The target is a LIM zinc-binding domain-containing protein from Enterococcus, or possibly one domain of it.

Target sequence: MAEERQCYGGQWKVPITPYNRRLYWPPSWIKCDCGELAKQARERKGDRLYANGRYLCNSCHREYEMVYGRNQFILVNENED

The binder is an antibody Fv with a heavy chain (HC) and a light chain (LC), each numbered sequentially.

Starting sequence: VH: DVQLKQSGPGLVQPSQSLSITCTVSGFSLTDNSVHWVRQSPGKGLEWLGVIYTKGKAKYNAAFISRLTISKDNSKSQVFFKMNSLQANDTGIYYCGRLLAFTSKSYWGQGTSVTVSS VL: DIQMTQTTSSLSASLGDRVTISCRASQDIDSDLNWYQQKPDGTVKLLIYYASNLASGVPSRFSGSGSGTDYSLTISNLEQEDIATYFCQQDDRLPYTFGGGTKLEIK

A model of the two together, with the target as the first chain:
Amino acid sequence: MAEERQCYGGQWKVPITPYNRRLYWPPSWIKCDCGELAKQARERKGDRLYANGRYLCNSCHREYEMVYGRNQFILVNENED
Amino acid sequence: DVQLKQSGPGLVQPSQSLSITCTVSGFSLTDNSVHWVRQSPGKGLEWLGVIYTKGKAKYNAAFISRLTISKDNSKSQVFFKMNSLQANDTGIYYCGRLLAFTSKSYWGQGTSVTVSS
Amino acid sequence: DIQMTQTTSSLSASLGDRVTISCRASQDIDSDLNWYQQKPDGTVKLLIYYASNLASGVPSRFSGSGSGTDYSLTISNLEQEDIATYFCQQDDRLPYTFGGGTKLEIK
Repeated sequence: MAEERQCYGGQWKVPITPYNRRLYWPPSWIKCDCGELAKQARERKGDRLYANGRYLCNSCHREYEMVYGRNQFILVNENED
Repeated sequence: DVQLKQSGPGLVQPSQSLSITCTVSGFSLTDNSVHWVRQSPGKGLEWLGVIYTKGKAKYNAAFISRLTISKDNSKSQVFFKMNSLQANDTGIYYCGRLLAFTSKSYWGQGTSVTVSS
Repeated sequence: DIQMTQTTSSLSASLGDRVTISCRASQDIDSDLNWYQQKPDGTVKLLIYYASNLASGVPSRFSGSGSGTDYSLTISNLEQEDIATYFCQQDDRLPYTFGGGTKLEIK
């Protein structure tokens, strides 16, 4: 189920609002269900790294997928163990 | 204002248990995780574990056999219990809301623990 | 586990000086590095998060830099209240780990 989440952008972890979305979208971090942040994941294509629409919490290891162009995210893996 | 207040006397006999209660205000345990860190003369600062919003905890592998972290959301309390204390467990124990979404982190005042022989 | 190394354990400087404290991670932590100040009374305060961001309420004479494995904290115009121990800490992955600290004293 897709849910809106608090998002953060840029290297300063700026909260993204409707007023600053054009400056900071897509988010570098989103709030995870565990209370920590899930960080934007990247994958390598050739010699460069690209954002892949996934978010991984480095604390609890939940994974999310961003609904393209929306402030909505789908929990795709809980990784509970 | 965000605060974490720690309970507990600091004197523990060898092989006994340490219990600390961290009472939080200014934020909800249903929205935020809480971490535990200690500072000891021999090993400096060590991360001990975290309790997540849904009540699951994760522990530093060095402590997992003797550490339990739990909470009561309605009382805004986080509970730390460590068993089988020895002299090298002497130090200052902190609960904290570490940086997750803001430019701030908040630490409790610390609980000084001395394990006397 | 990621080992955090602060090779300088203590540092002595004069009021008004600029000092730089170094921190090295045993592997790339992607700028997920924080700096904490611990005052002599034991209180701990976040100074810098994500390698270079000034935390709320922290004077602008503090700054952080670095990436990958090498990071530093710089204090300009050193003041008496800057007497403290400074720790780096990574939050890239569990377990979170800390440097050994650098104790700053004023001559």

The site spans strands and loops, mainly target residues W29 to R42 and N58 to H61. Binder residues carry HC or LC; all others belong to the target. Every structure and effect on binding here is a model's presumably reasonable estimate, not a measurement. Each design is built on and compared with the incumbent, the best so far.

## Design 1

LC D30 forms a salt bridge with K39, and LC L94 rests against S59. How do LC D30E and L94N fare together?

Prediction: The pair is disfavored by the calculation. The model cannot place the binder reliably, so neither replacement can be singled out.

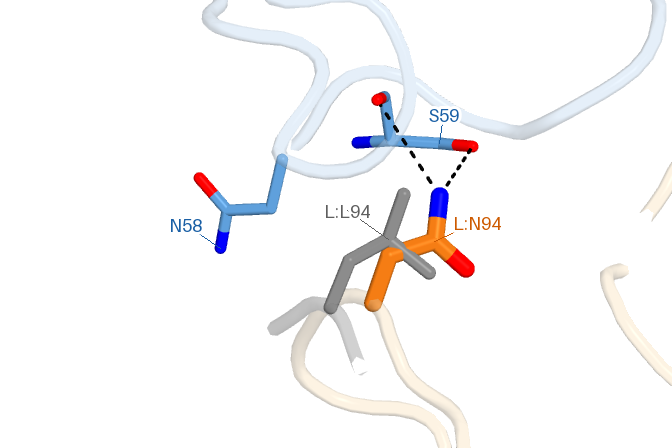
LC L94N near N58 and S59, with the old side chain gray, the new one orange and target residues blue. Only one of the repeated predictions is pictured each time, with dashes for its possible hydrogen bonds; the discussion ignores those that don't recur across predictions.

## Design 2

HC F101, in CDR-H3, lies against Y8, K31 and L37. What does HC F101W do?

Prediction: The calculation is indifferent, and the incumbent stays. Tryptophan meets the same residues, so its larger ring apparently adds little.

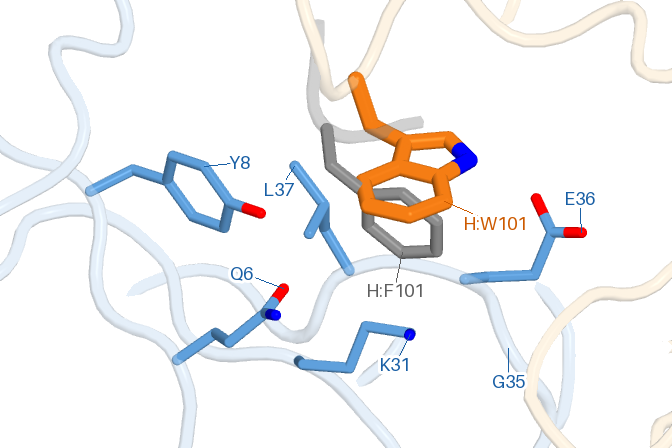
HC F101W with Y8, K31 and L37.

## Design 3

LC R93, in CDR-L3, only grazes N58. What follows from reversing its charge with LC R93E?

Prediction: This replacement is disfavored. The binder's placement becomes uncertain, which the loss of so faint a contact does not explain.

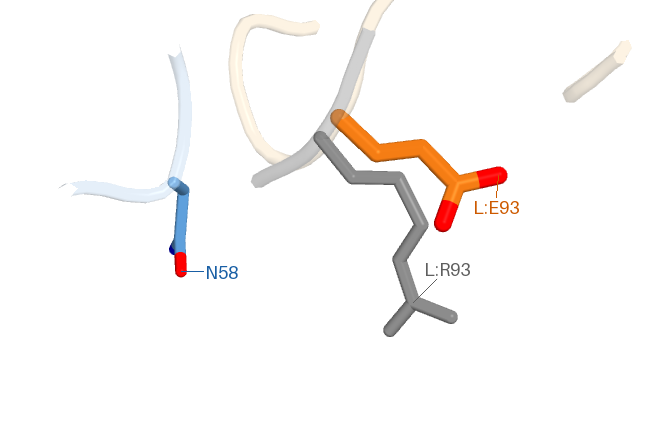
LC R93E beside N58.

## Design 4

HC D31, in CDR-H1, hydrogen-bonds to K31 through its backbone. Can HC D31S do the same job?

Prediction: The calculation disfavors serine and finds no dependable binding arrangement. Aspartate's charge may help near the target's lysine, although its bond uses the backbone.

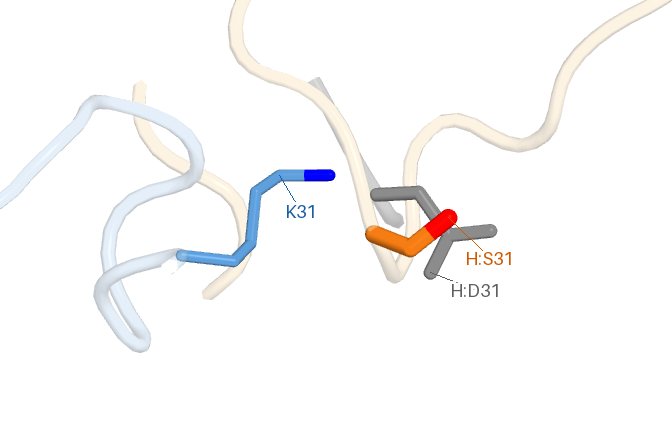
HC D31S beside K31.

## Design 5

HC K104, in CDR-H3, has no lasting contact with the target. Does HC K104E matter?

Prediction: It is strongly favored and becomes the incumbent. The glutamate merely brushes Y8, but HC N32 gains a hydrogen bond to K31 and HC Y52 now meets E36. LC Y49 and N53 lose hydrogen bonds to the backbone of W12 and Q11, respectively. The benefit is probably indirect: less positive charge may ease the approach to K31, which now lies near HC R97.

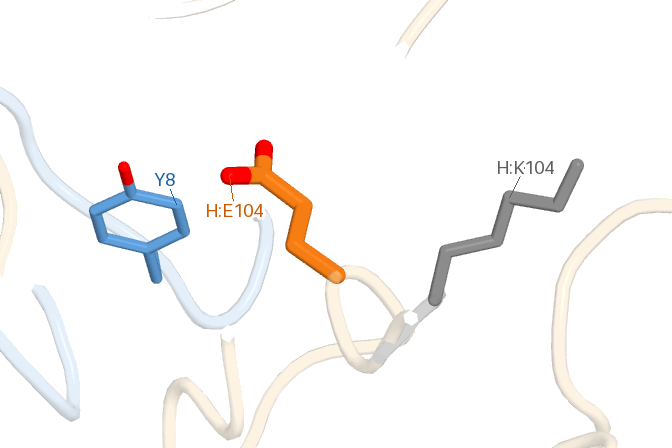
HC K104E near Y8.

## Design 6

The backbone of LC D92, in CDR-L3, hydrogen-bonds to N58. How does the longer acid of LC D92E compare?

Prediction: Glutamate is disfavored by the calculation. It keeps no stable target contact, perhaps because the loop sits differently.

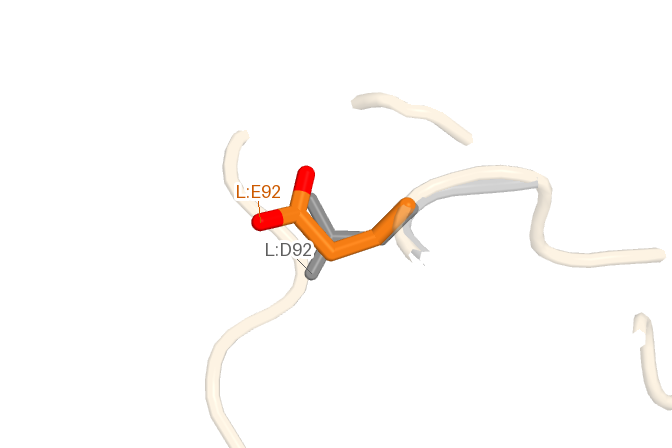
LC D92E, with the old binder overlaid on the new pose and no target residue near enough to draw.

## Design 7

HC S33 hydrogen-bonds to E36, while HC F101 now leans on W29 and L37. What happens with HC S33A and F101A?

Prediction: The calculation favors the pair, and both join HC K104E in the incumbent. HC A33 packs against E36 and HC A101 against W29, while HC H35 adds packing with E36 and HC T102 with L37. Smaller side chains may let the loops settle closer, though the credit cannot be divided.

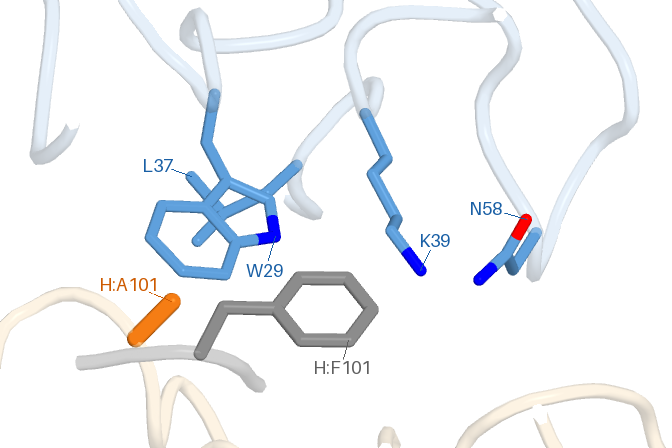
HC F101A with W29 and L37.

## Design 8

LC Y50, in CDR-L2, sits against W29. What is the effect of LC Y50S?

Prediction: Serine is neither favored nor disfavored, and tyrosine stays. The smaller residue still touches W29, so the ring seems dispensable.

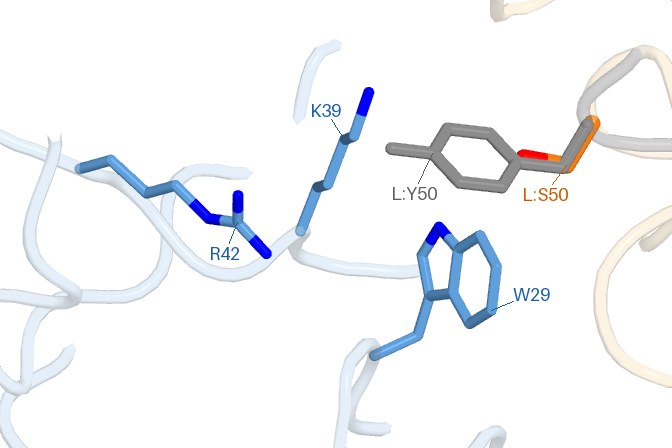
LC Y50S with W29, K39 and R42.

## Design 9

HC N32 hydrogen-bonds to K31, and HC L99 nestles against E36 and L37. How do HC N32L and L99T fare?

Prediction: Together they are strongly disfavored. HC L32 only skims K31 and G35. HC T99 hydrogen-bonds to E36 and still touches L37, but HC H35 stops packing against E36. Losing the bond to K31 or some hydrophobic bulk could be responsible.

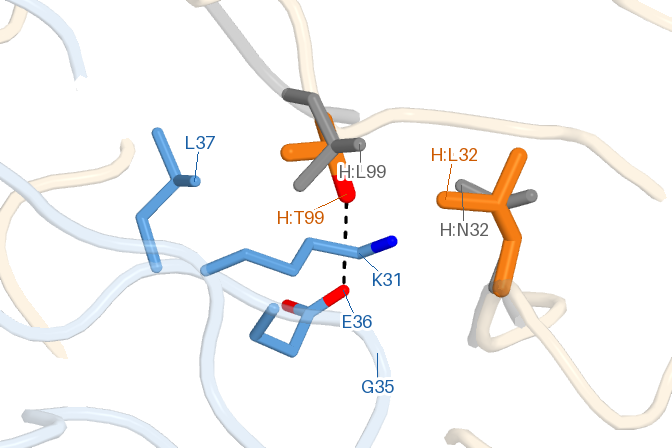
HC N32L and L99T with K31, G35, E36 and L37.

## Design 10

In CDR-H2, HC Y52 covers C34, E36, S59 and C60 and hydrogen-bonds to S59. HC T53 packs against C34 and bonds to the backbones of D33 and C34. What do HC Y52K and T53R do?

Prediction: The calculation disfavors them. The binder docks differently, with HC K52 reaching H61 and the E80 backbone, and HC R53 pairing with E78 beside the like-charged R62. These long cations presumably cannot reproduce the close fit around C34.

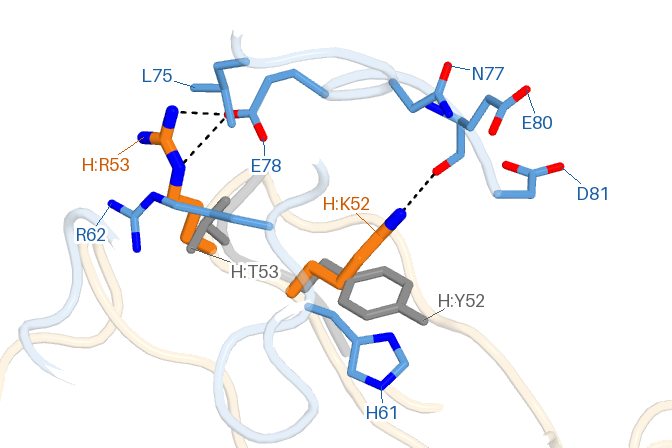
HC Y52K and T53R near H61, R62, E78 and E80, with the old binder overlaid on the new pose.

## Design 11

HC T53 holds the D33–C34 loop. What happens with HC T53Y alone?

Prediction: Tyrosine is heavily disfavored. The binder shifts, and the ring lands on R62. Despite new LC contacts with Q11, K13 and N58, HC D31 and N32 release K31, and HC A33 leaves E36. The ring is probably too large for threonine's niche.

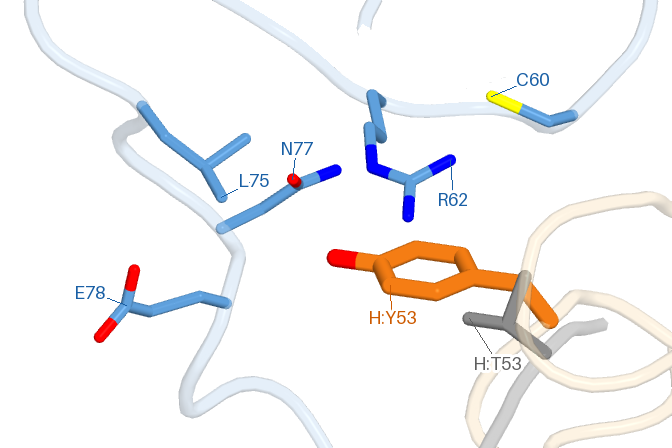
HC T53Y near C60 and R62, with the old binder overlaid on the new pose.

## Design 12

HC Y52 spans C34, E36, S59 and C60, and LC D30 now forms salt bridges with K39 and R42. How do HC Y52V and LC D30Y compare?

Prediction: This design is strongly disfavored by the calculation. HC V52 retains only C34, and LC Y30 makes just a backbone hydrogen bond to K39. Lost packing, hydrogen bonds and charge pairing could all contribute.

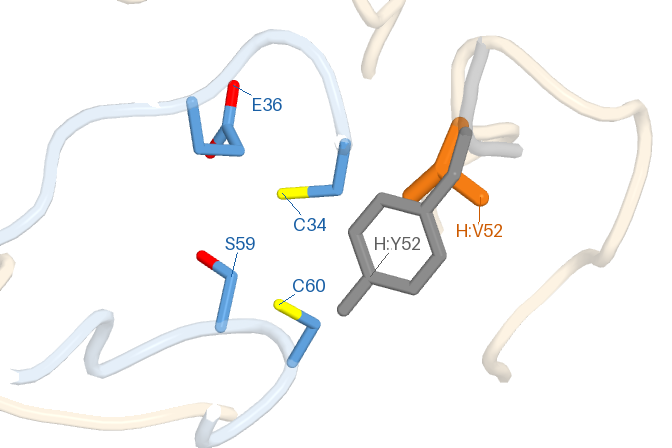
HC Y52V with C34, E36, S59 and C60.

## Design 13

LC D92 bonds to N58 through its backbone, and LC Y96 hydrogen-bonds to E36. What comes of LC D92R and Y96I?

Prediction: The calculation has no preference, so the incumbent stands. LC R92 sits near the like-charged K39 and LC I96 loses E36, but the LC D91 backbone takes over the bond to N58. That substitute, not gained with LC D92E, may explain the tolerance.

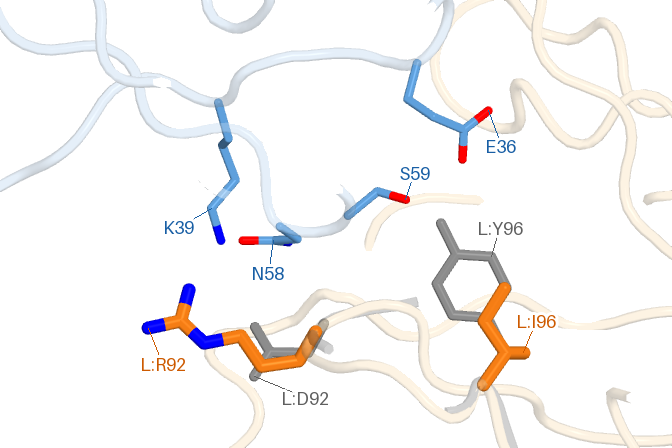
LC D92R and Y96I with E36, K39, N58 and S59.

## Design 14

HC K58, in CDR-H2, bonds to the S59 backbone and forms a salt bridge with D81. What does HC K58E do?

Prediction: The calculation strongly disfavors the reversal. Glutamate hardly reaches S59, and HC Y52 loses a hydrogen bond to S59 and its packing with C60. An acid cannot donate lysine's hydrogen bond and likely repels D81.

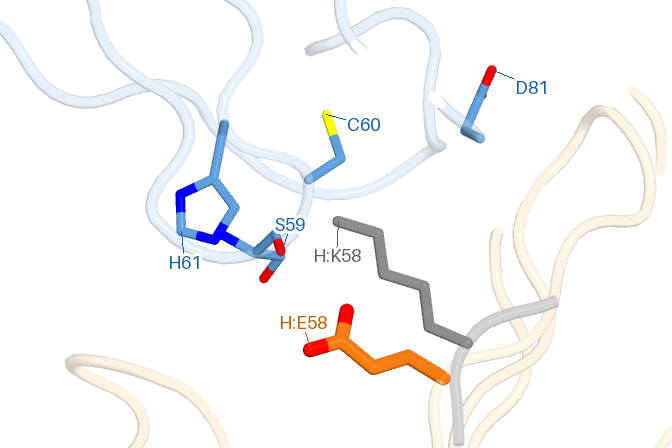
HC K58E with S59, C60, H61 and D81.

## Design 15

Nearby, HC K56 makes only glancing contact with D81. How does HC K56R fare?

Prediction: It comes out about even and is not kept. Arginine packs against D81 and forms a salt bridge, but competition from water may leave that pair worth little.

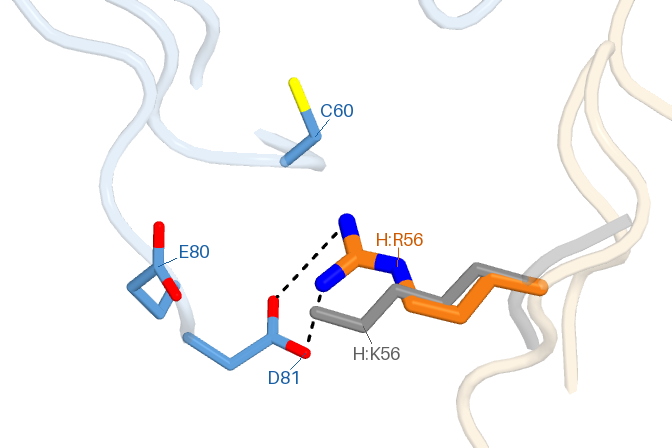
HC K56R with C60, E80 and D81.

## Design 16

HC T53 touches C34 and bonds to the D33 and C34 backbones. What about HC T53V, which swaps its hydroxyl for a methyl?

Prediction: Valine is strongly disfavored. It keeps both C34 contacts but loses the D33 bond. HC N32, H35 and T102 also lose contacts, while LC N53 regains Q11 and W12. With the tyrosine result, this suggests the position needs both small size and a hydroxyl.

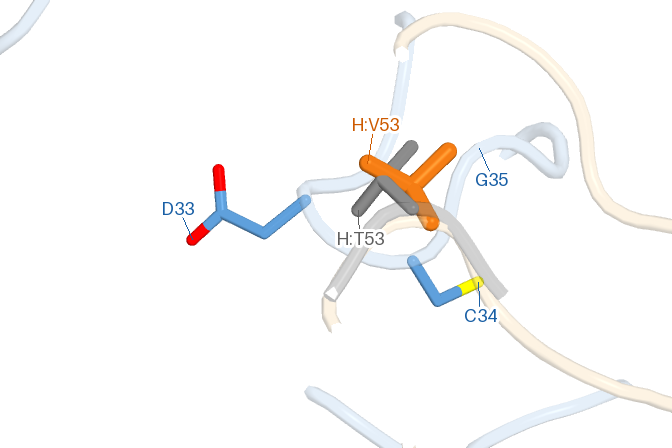
HC T53V with D33, C34 and G35.

## Design 17

HC K58 engages S59 and D81, while HC L99 lies against E36 and L37. What follows from HC K58R and L99K?

Prediction: The combination is disfavored by the calculation. HC R58 keeps lysine's partners and adds C60 and H61, but HC K99 scarcely meets L37, and HC A101 moves from W29 to Y8. Lost leucine packing is a plausible cause, though neither replacement is tested alone.

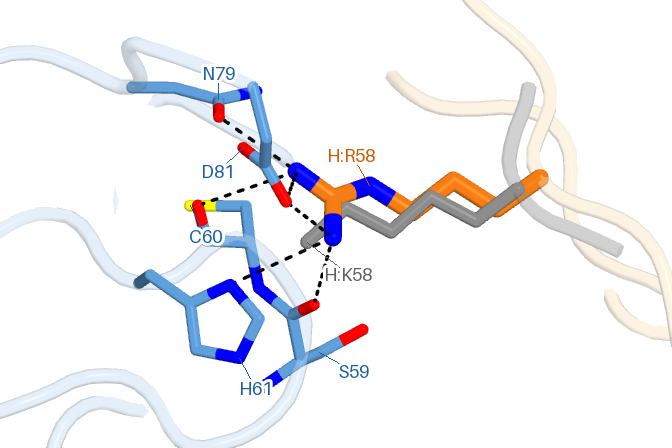
HC K58R with S59, C60, H61 and D81.

## What the predictions favor

The best design overall is Design 7, carrying HC S33A, F101A and K104E. The calculation strongly favors it over the start and models its interface confidently.

Final sequence: VH: DVQLKQSGPGLVQPSQSLSITCTVSGFSLTDNAVHWVRQSPGKGLEWLGVIYTKGKAKYNAAFISRLTISKDNSKSQVFFKMNSLQANDTGIYYCGRLLAATSESYWGQGTSVTVSS VL: DIQMTQTTSSLSASLGDRVTISCRASQDIDSDLNWYQQKPDGTVKLLIYYASNLASGVPSRFSGSGSGTDYSLTISNLEQEDIATYFCQQDDRLPYTFGGGTKLEIK

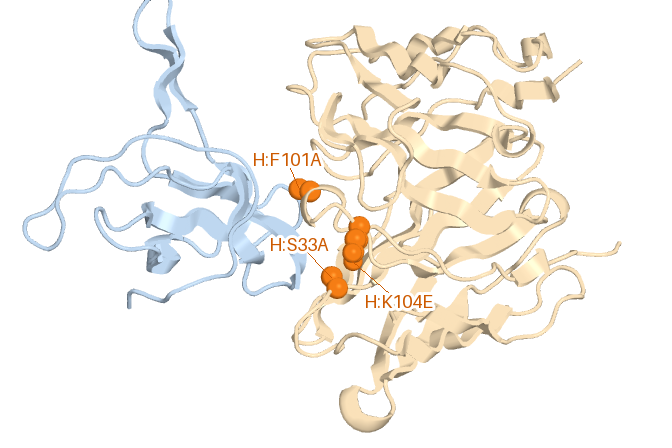
The final complex, with the target pale blue, the binder pale orange and side chains that differ from the start as orange spheres.

The predictions favor a close CDR-H2 fit: a small hydroxyl-bearing threonine at HC 53 for the D33–C34 loop, and a positive side chain at HC 58 for S59 and D81. They also favor glutamate over lysine at HC 104, aspartate at HC 31 near K31, and alanines together at HC 33 and 101.

Evidence from paired replacements, which is less certain, supports an aromatic hydrogen-bonder at HC 52, a polar partner for K31 at HC 32, hydrophobic leucine at HC 99 against L37, and aspartate at LC 30 facing K39 and R42. HC H35 and LC D32 also bond to E36 and K39, respectively, but are never varied.

The predictions argue against bulk or a purely nonpolar side chain at HC 53, and against glutamate at HC 58, LC 92 or LC 93. The ring at LC 50 and an extra salt bridge from HC 56 appear to add little to predicted binding.